The starting design was a 113-residue nanobody modelled against the bifunctional protein PyrR from Actinomycetota.

Target sequence: MEEKIVLDSEDLWRTLVRIAHEIVEKNAGSEIAVVGIHRRGAVLAARLKDLVSELVSAPVPLGDVDISFYRDDASTHTQPVVHASHIDFPVAGRTIVLVDDVLYTGRTVRAGIEALFDYGRPDRIQLAVLADRGHRELPFRPDYVGKNFPTAREERVNVRVEELDGVDEVTISQPQEGARSAPVQDRRDADRDNPSAGLEAPRG

Starting nanobody: EVQLVESGGGVVQPGGSLRLSCVASRINLSNSIVAWYRQTPGNQRDWLATIFANGSAYYADSVKGRFTVSRDNAKNTVYLQMNSLRPEDTALYYCRDRSNSYWGQGTLVTVSS

This is the structural model for those sequences.
Amino acid sequence: MEEKIVLDSEDLWRTLVRIAHEIVEKNAGSEIAVVGIHRRGAVLAARLKDLVSELVSAPVPLGDVDISFYRDDASTHTQPVVHASHIDFPVAGRTIVLVDDVLYTGRTVRAGIEALFDYGRPDRIQLAVLADRGHRELPFRPDYVGKNFPTAREERVNVRVEELDGVDEVTISQPQEGARSAPVQDRRDADRDNPSAGLEAPRG
Amino acid sequence: EVQLVESGGGVVQPGGSLRLSCVASRINLSNSIVAWYRQTPGNQRDWLATIFANGSAYYADSVKGRFTVSRDNAKNTVYLQMNSLRPEDTALYYCRDRSNSYWGQGTLVTVSS
Repeated sequence: MEEKIVLDSEDLWRTLVRIAHEIVEKNAGSEIAVVGIHRRGAVLAARLKDLVSELVSAPVPLGDVDISFYRDDASTHTQPVVHASHIDFPVAGRTIVLVDDVLYTGRTVRAGIEALFDYGRPDRIQLAVLADRGHRELPFRPDYVGKNFPTAREERVNVRVEELDGVDEVTISQPQEGARSAPVQDRRDADRDNPSAGLEAPRG
Repeated sequence: EVQLVESGGGVVQPGGSLRLSCVASRINLSNSIVAWYRQTPGNQRDWLATIFANGSAYYADSVKGRFTVSRDNAKNTVYLQMNSLRPEDTALYYCRDRSNSYWGQGTLVTVSS
């Protein structure tokens, strides 16, 4: 089998519930907001916000950031693709839980933090990721992790969410040798060479 | 109480168009991720389209180019415009507010001659 399911829909749901409880426990007495990094991070953030809001019996603000302008994707086009972040609450005085689907080198997280700072200076930023596959190139450690997947650089961690993919799951796939053009896992990691969708290293 | 209500379903001939509405009460959809699904008898619900709070929209391959999701925050409503309808689009259509975990009751669309 080319692709292996490592979290099914029930596992993913239970993981998010656990993370929500950890968020509440760690931030007792603080005002929390949840901000997701587009695309799948924004979906996971919405789910986490709902779970946290239920646990604290109070509204929790939800925002999202699009990091297209904070990465070099626009340098290959005559017109940049304009994406809008959506944060309609004050970030000052809050702990922001920044949410992404996969943590790899940390470059997406850096871009997400940079995008968030355009809206103000929160008291604290915490990081939540569903999957941590290692291979950090920046000094980021998540505050909340769904599961650690120690993967080879050529492997791909695929997070799928019902709202975009029609199914909730996390899989690990192997790249096929001799594949024509190896797609990158996230185009926002374009400062690496062009591996398959699961490969983000510049060397492949 | 919080409710999502779908409307706009009905019977239409192949090649026709319908616009579905998802109207919320007691919650504000302007900050919500809202998704559309459909379900045929004996099958699981299929995801069709999602619209984010910032207006970005995403589509399943089966409907891309034919369906358009949009929002009107002044009316607290999300729409699904369905064009070039086919008999296989016959289904019960649901909206879901993913940011607050609410489902609508569904509206039936039948595409037949």

Residues are numbered sequentially along each chain, not by an antibody scheme. All structures and outcomes here were computed, and none was measured in an experiment.

The nanobody sat across a helical face of the target and a neighbouring acidic loop. Its framework residues Y37 and W47, with T50 of CDR2, met that loop around E162 to G166. In CDR2, F52 lay against the target's H38, A42, V43 and L164, and Y58 against R39 and L164. In CDR3, R96 and R98 formed salt bridges to the loop, while S99, N100 and S101 hydrogen-bonded to the target's K49 or D50. N31 of CDR1 reached the target's H86 and D88.

Each variant added one mutation to the working design, the best sequence found up to that point, and was compared with it.

## Variant 1: T50K

Against the starting design, T50K was predicted to leave the nanobody a far poorer binder. T50, in CDR2, had hydrogen-bonded to the backbone of the target's E163 and rested against that residue. With lysine there, the complex could not be modelled reliably. A positive charge might seem suited to an acidic loop, but the long side chain probably did not fit where compact threonine had. T50 was kept.

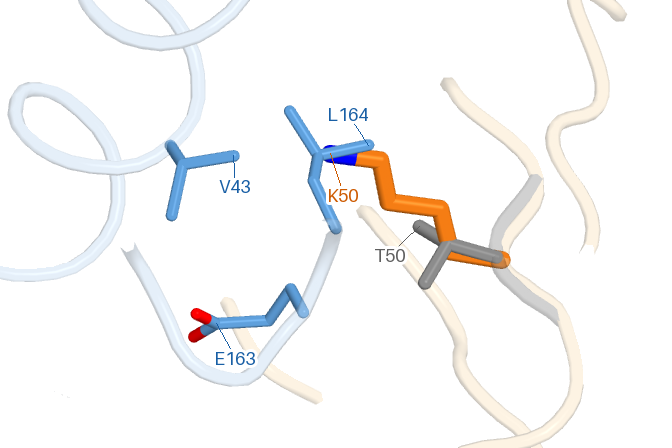
T50K laid onto the earlier pose near the target's V43, E163 and L164, with the old side chain gray, the new one orange and target residues blue. The close-ups each come from a single predicted structure, whose polar contacts are dashed; a bond that most other predictions lack is treated as absent in the text.

## Variant 2: S99D

S99D, compared with the working design, was predicted to reduce affinity sharply. S99 of CDR3 had bonded through its backbone to the target's K49. Aspartate has the same backbone, yet the variant yielded no dependable pose. Its extra bulk or charge may have been unwelcome near the target's D50, though there were no new contacts to check this against. The mutation was dropped.

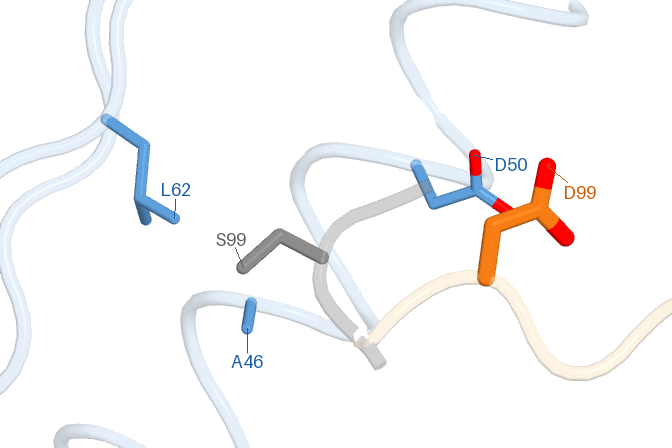
S99D laid onto the earlier pose, with the target's A46, D50 and L62.

## Variant 3: R98L

When R98L was applied, predicted binding went up. R98 in CDR3 had formed a salt bridge with the target's E163, but it also lay close to the target's R47, a like charge. Leucine stayed against E163 and had neither electrostatic interaction, so relief from repulsion may have outweighed the lost bridge.

The pose also moved. The binder's F52 and Y58 made new contacts with the target's R39, and R96 gained a salt bridge to the target's D50. Meanwhile the binder's N31, Y37 and W47 gave up contacts with D88, E162 and the E163 backbone, respectively. The benefit may therefore have come partly from this resettling. The R98L variant became the working design.

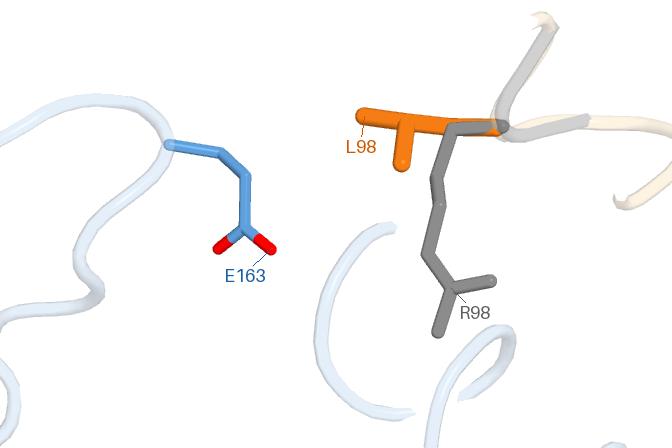
R98L beside the target's E163, with the old binder laid onto the new pose.

## Variant 4: S99R

Modelling suggested that, upon S99R, the binder lost affinity. In the working design, S99 now hydrogen-bonded to the target's D64. Arginine gave up that bond, instead using its backbone to reach the target's K49 and both bonding to and leaning on L62. The pose shifted, and the binder's N31 regained its bond to D88.

These added contacts did not bring a better outcome. Since larger residues of either charge had fared badly, position 99 seemed to suit something small and neutral, and serine stayed.

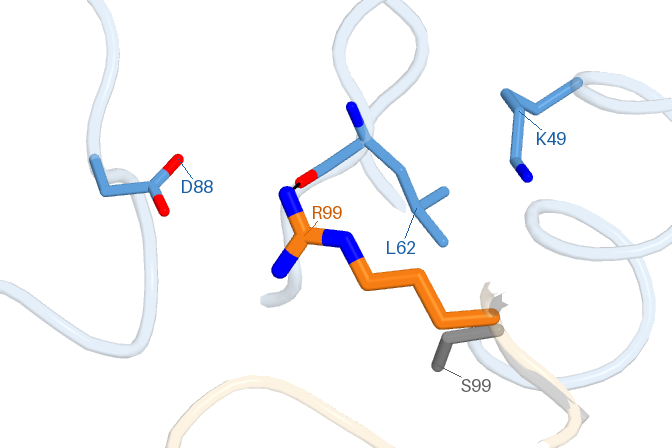
S99R with the target's K49, L62 and D88, the old binder laid onto the new pose.

## Variant 5: N100I

N100I was predicted to make the working design a poorer binder. N100 in CDR3 only grazed the target's H86 and D88, and isoleucine only grazed K49. As the pose adjusted, the binder's W47 recovered its bond to the E163 backbone, but S101 lost a hydrogen bond to the target's K49. A branched, hydrophobic residue may have disturbed the loop while finding little to pack against. N100 was retained.

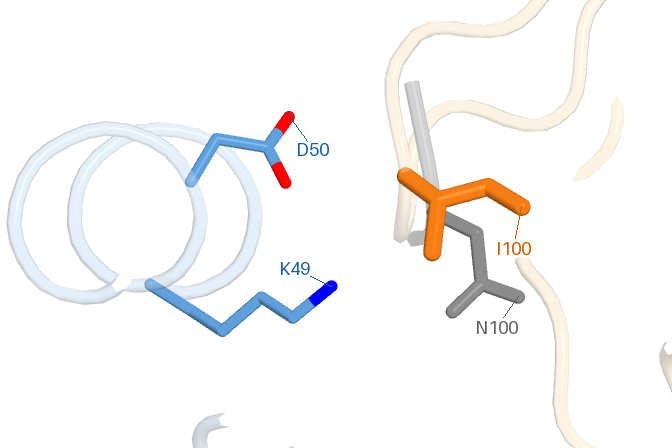
N100I with the target's K49 and D50, the old binder laid onto the new pose.

## Variant 6: A53P

Compared with the working design, A53P was predicted to roughly preserve affinity. A53 in CDR2 had no consistent contact by this stage, and proline just brushed the target's D64. In a shifted pose, the binder's W47 bonded to the E163 backbone, while F52, R96 and S101 lost contacts with the target's R39, D50 and K49, respectively. The contacts do not explain why these losses cost so little. With no clear gain, alanine remained.

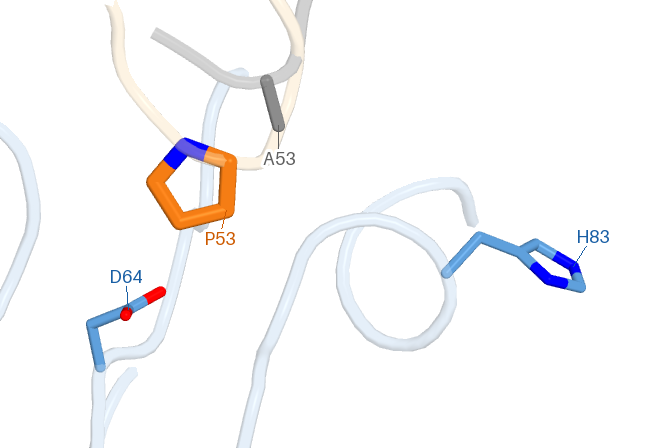
A53P near the target's D64 and H83.

## Variant 7: S56E

With S56E applied, predicted binding rose greatly. S56 in CDR2 had made only glancing contact with the target's R39. Glutamate, longer and negatively charged, lay along that arginine and formed a salt bridge with it, plausibly exploiting a positive charge that serine had left unpaired.

The pose shifted as well. The binder's I33 settled on the target's A42, and Y37 packed against and hydrogen-bonded to E162, although the bridge from R96 to the target's D50 was lost. S56E joined R98L in the working design.

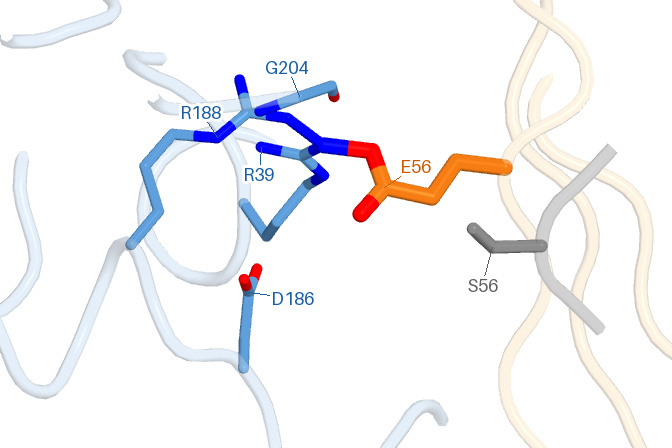
S56E with the target's R39, D186, R188 and G204.

## Variant 8: E56Q

Modelling suggested that E56Q cost the binder a great deal of affinity. Glutamine is close to glutamate in size but carries no charge, which made this an informative comparison. It hydrogen-bonded to the target's R39 and touched P202, but the salt bridge was gone. The pose moved too, separating the binder's Y37 from E162 and W47 from D165. Length and hydrogen bonding alone apparently could not replace the negative charge, and E56 was kept.

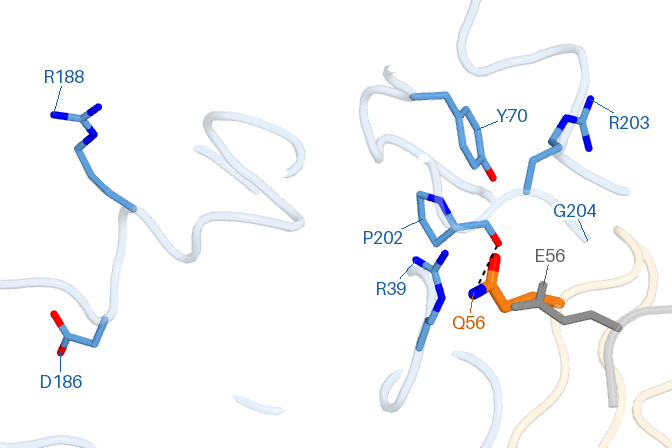
E56Q among target residues including R39, Y70, R188 and P202.

## Variant 9: N28T

Against the working design, N28T was predicted to leave binding essentially unchanged. Neither asparagine nor threonine at this CDR1 position held a lasting contact with the target, so the exchange presumably had little to act on. It was not carried forward.

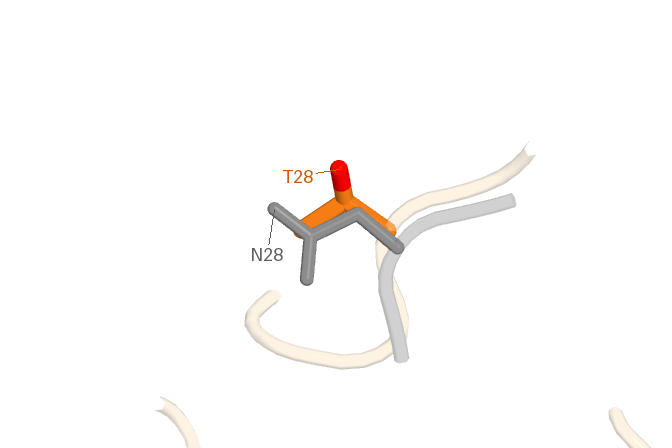
N28T, with no target residue close enough to be drawn.

## Variant 10: E56D

E56D was predicted to preserve about the same affinity as the working design. The shorter aspartate lost both the packing and the salt bridge with the target's R39, and it lay near the target's like-charged D66. Those contacts alone would have suggested a decline.

Across this position, however, both acidic residues did well, whereas neutral serine and glutamine did much worse than glutamate. The likely inference is that negative charge near R39 mattered more than one exact bridge. Glutamate stayed in place.

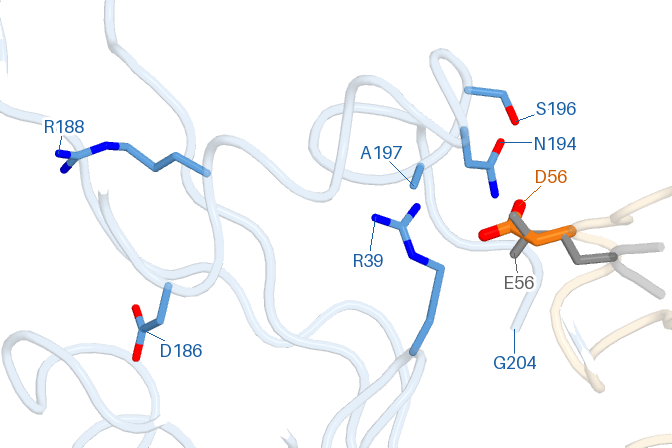
E56D among target residues including R39, D186 and R188.

## Variant 11: N54D

When N54D was introduced, predicted binding went up. N54 in CDR2 had hydrogen-bonded to the target's D66. Aspartate, nearly identical in shape, turned that into a close approach of like charges, but it also formed a salt bridge with the target's R39 and rested on A84. The pose shifted, and the binder's Y58 let go of R39.

Placing another carboxylate on that arginine appeared to be worth both costs. N54D was added to the working design.

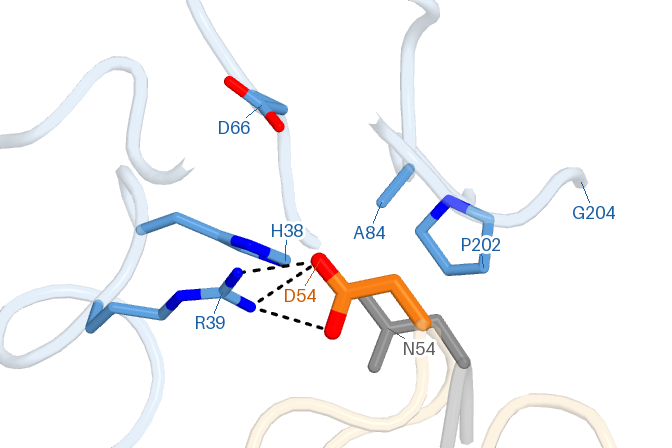
N54D among target residues including H38, R39, D66 and A84.

## Variant 12: T50R

Modelling suggested that, upon T50R, the binder lost much of its affinity. T50 still bonded to the backbone of the target's E163 and now packed against L164. Arginine, like lysine earlier, left no trustworthy pose. Both are long and positive, so size and charge could not be separated, but crowding against the target's loop was a plausible cause. Threonine was kept.

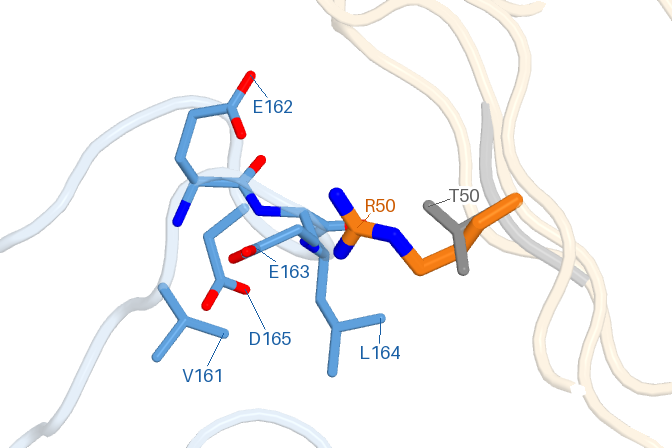
T50R laid onto the earlier pose, beside target residues V161 to D165.

## Variant 13: N31R

N31R was predicted to leave the nanobody about as good a binder as the working design. N31 in CDR1 had both hydrogen-bonded to and packed against the target's H86. Arginine kept only the packing, which suggested that the hydrogen bond contributed little. The mutation was not adopted.

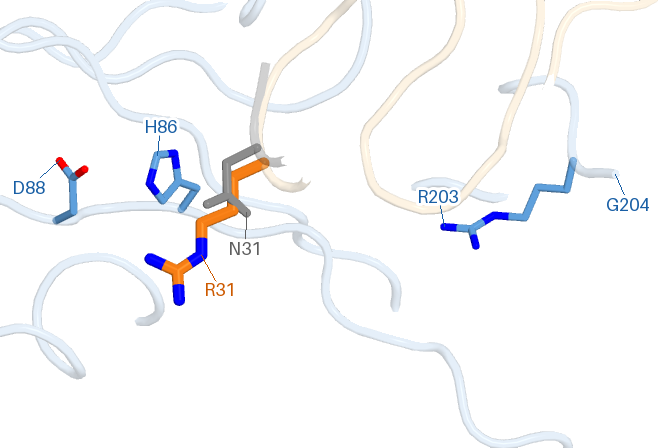
N31R with the target's H86, D88, R203 and G204.

## Variant 14: F52L

F52L, compared with the working design, was predicted to reduce affinity severely. The ring of F52 in CDR2 had spanned the target's H38, R39 and L164. Leucine still met H38 and R39 but no longer reached L164.

In the altered pose, the binder's D54 lost its salt bridge to R39, and Y37 its bond to E162. N31 switched its hydrogen bond from the target's H86 to D88, while A53 gained contact with H86 and Y58 with R39. The broad aromatic ring probably both filled this patch and held neighbouring contacts in register. F52 was retained.

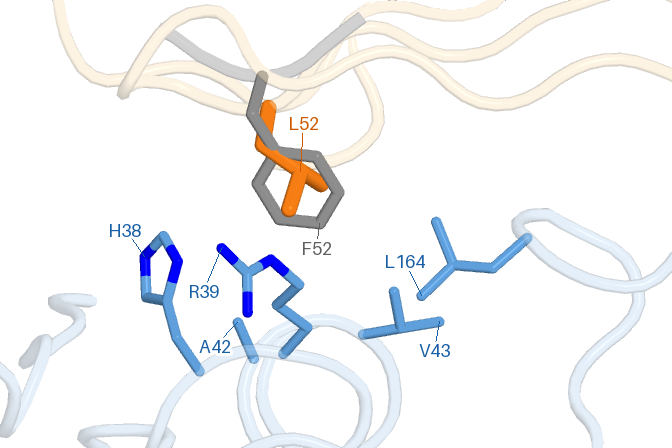
F52L with the target's H38, R39, A42, V43 and L164.

## Variant 15: N31F

With N31F applied, predicted binding stayed about flat. Phenylalanine lay against the target's H86 without asparagine's hydrogen bond, much as arginine had. Polar, charged and aromatic side chains thus performed alike here, suggesting a tolerant position. N31 remained.

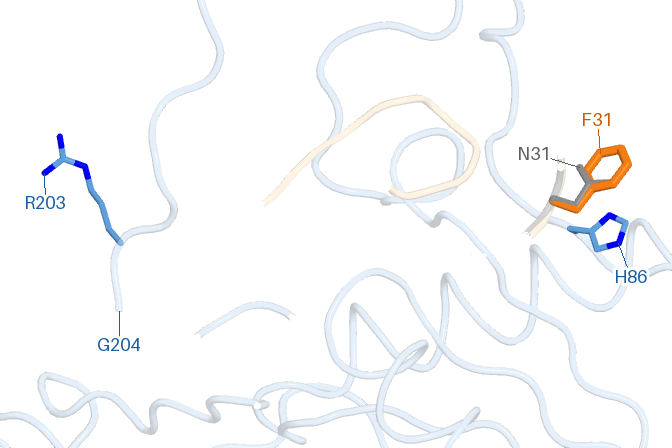
N31F with the target's H86, R203 and G204.

## The resulting design

The best design overall carried R98L, S56E and N54D. It was predicted to bind far better than the starting nanobody, with a confidently modelled interface.

Final sequence: EVQLVESGGGVVQPGGSLRLSCVASRINLSNSIVAWYRQTPGNQRDWLATIFADGEAYYADSVKGRFTVSRDNAKNTVYLQMNSLRPEDTALYYCRDLSNSYWGQGTLVTVSS

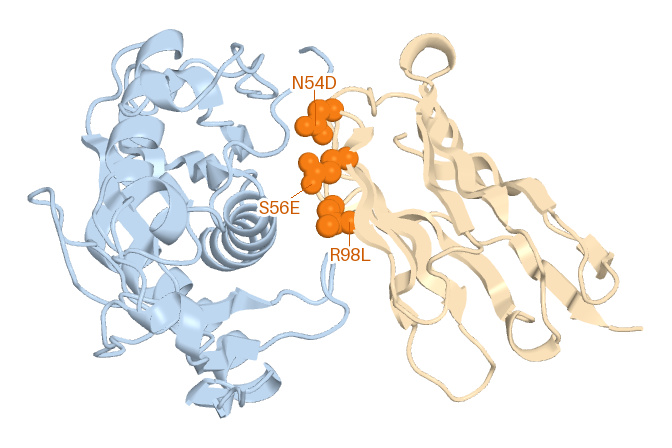
The whole final complex, with the target pale blue, the binder pale orange and the side chains that differ from the start shown as orange spheres.

The predictions favored a binder whose CDR2 surrounds the target's R39. That meant an acidic residue at binder position 56, either glutamate or aspartate, an aspartate at 54, and phenylalanine at 52 reaching across H38, R39 and L164. Along the target's acidic loop, they favored compact threonine at binder position 50 and neutral leucine over arginine at 98. The binder's Y37, W47 and Y58 also met this loop, while I33 touched the target's A42 and S101 bonded to its K49 and D50, though none of these binder positions was varied.

The changes to avoid, by these predictions, were long basic residues at binder position 50, larger charged replacements for S99, isoleucine at 100, leucine at 52 and loss of the charge at 56. Positions 28, 31 and 53 tolerated the substitutions tried but offered no predicted gain.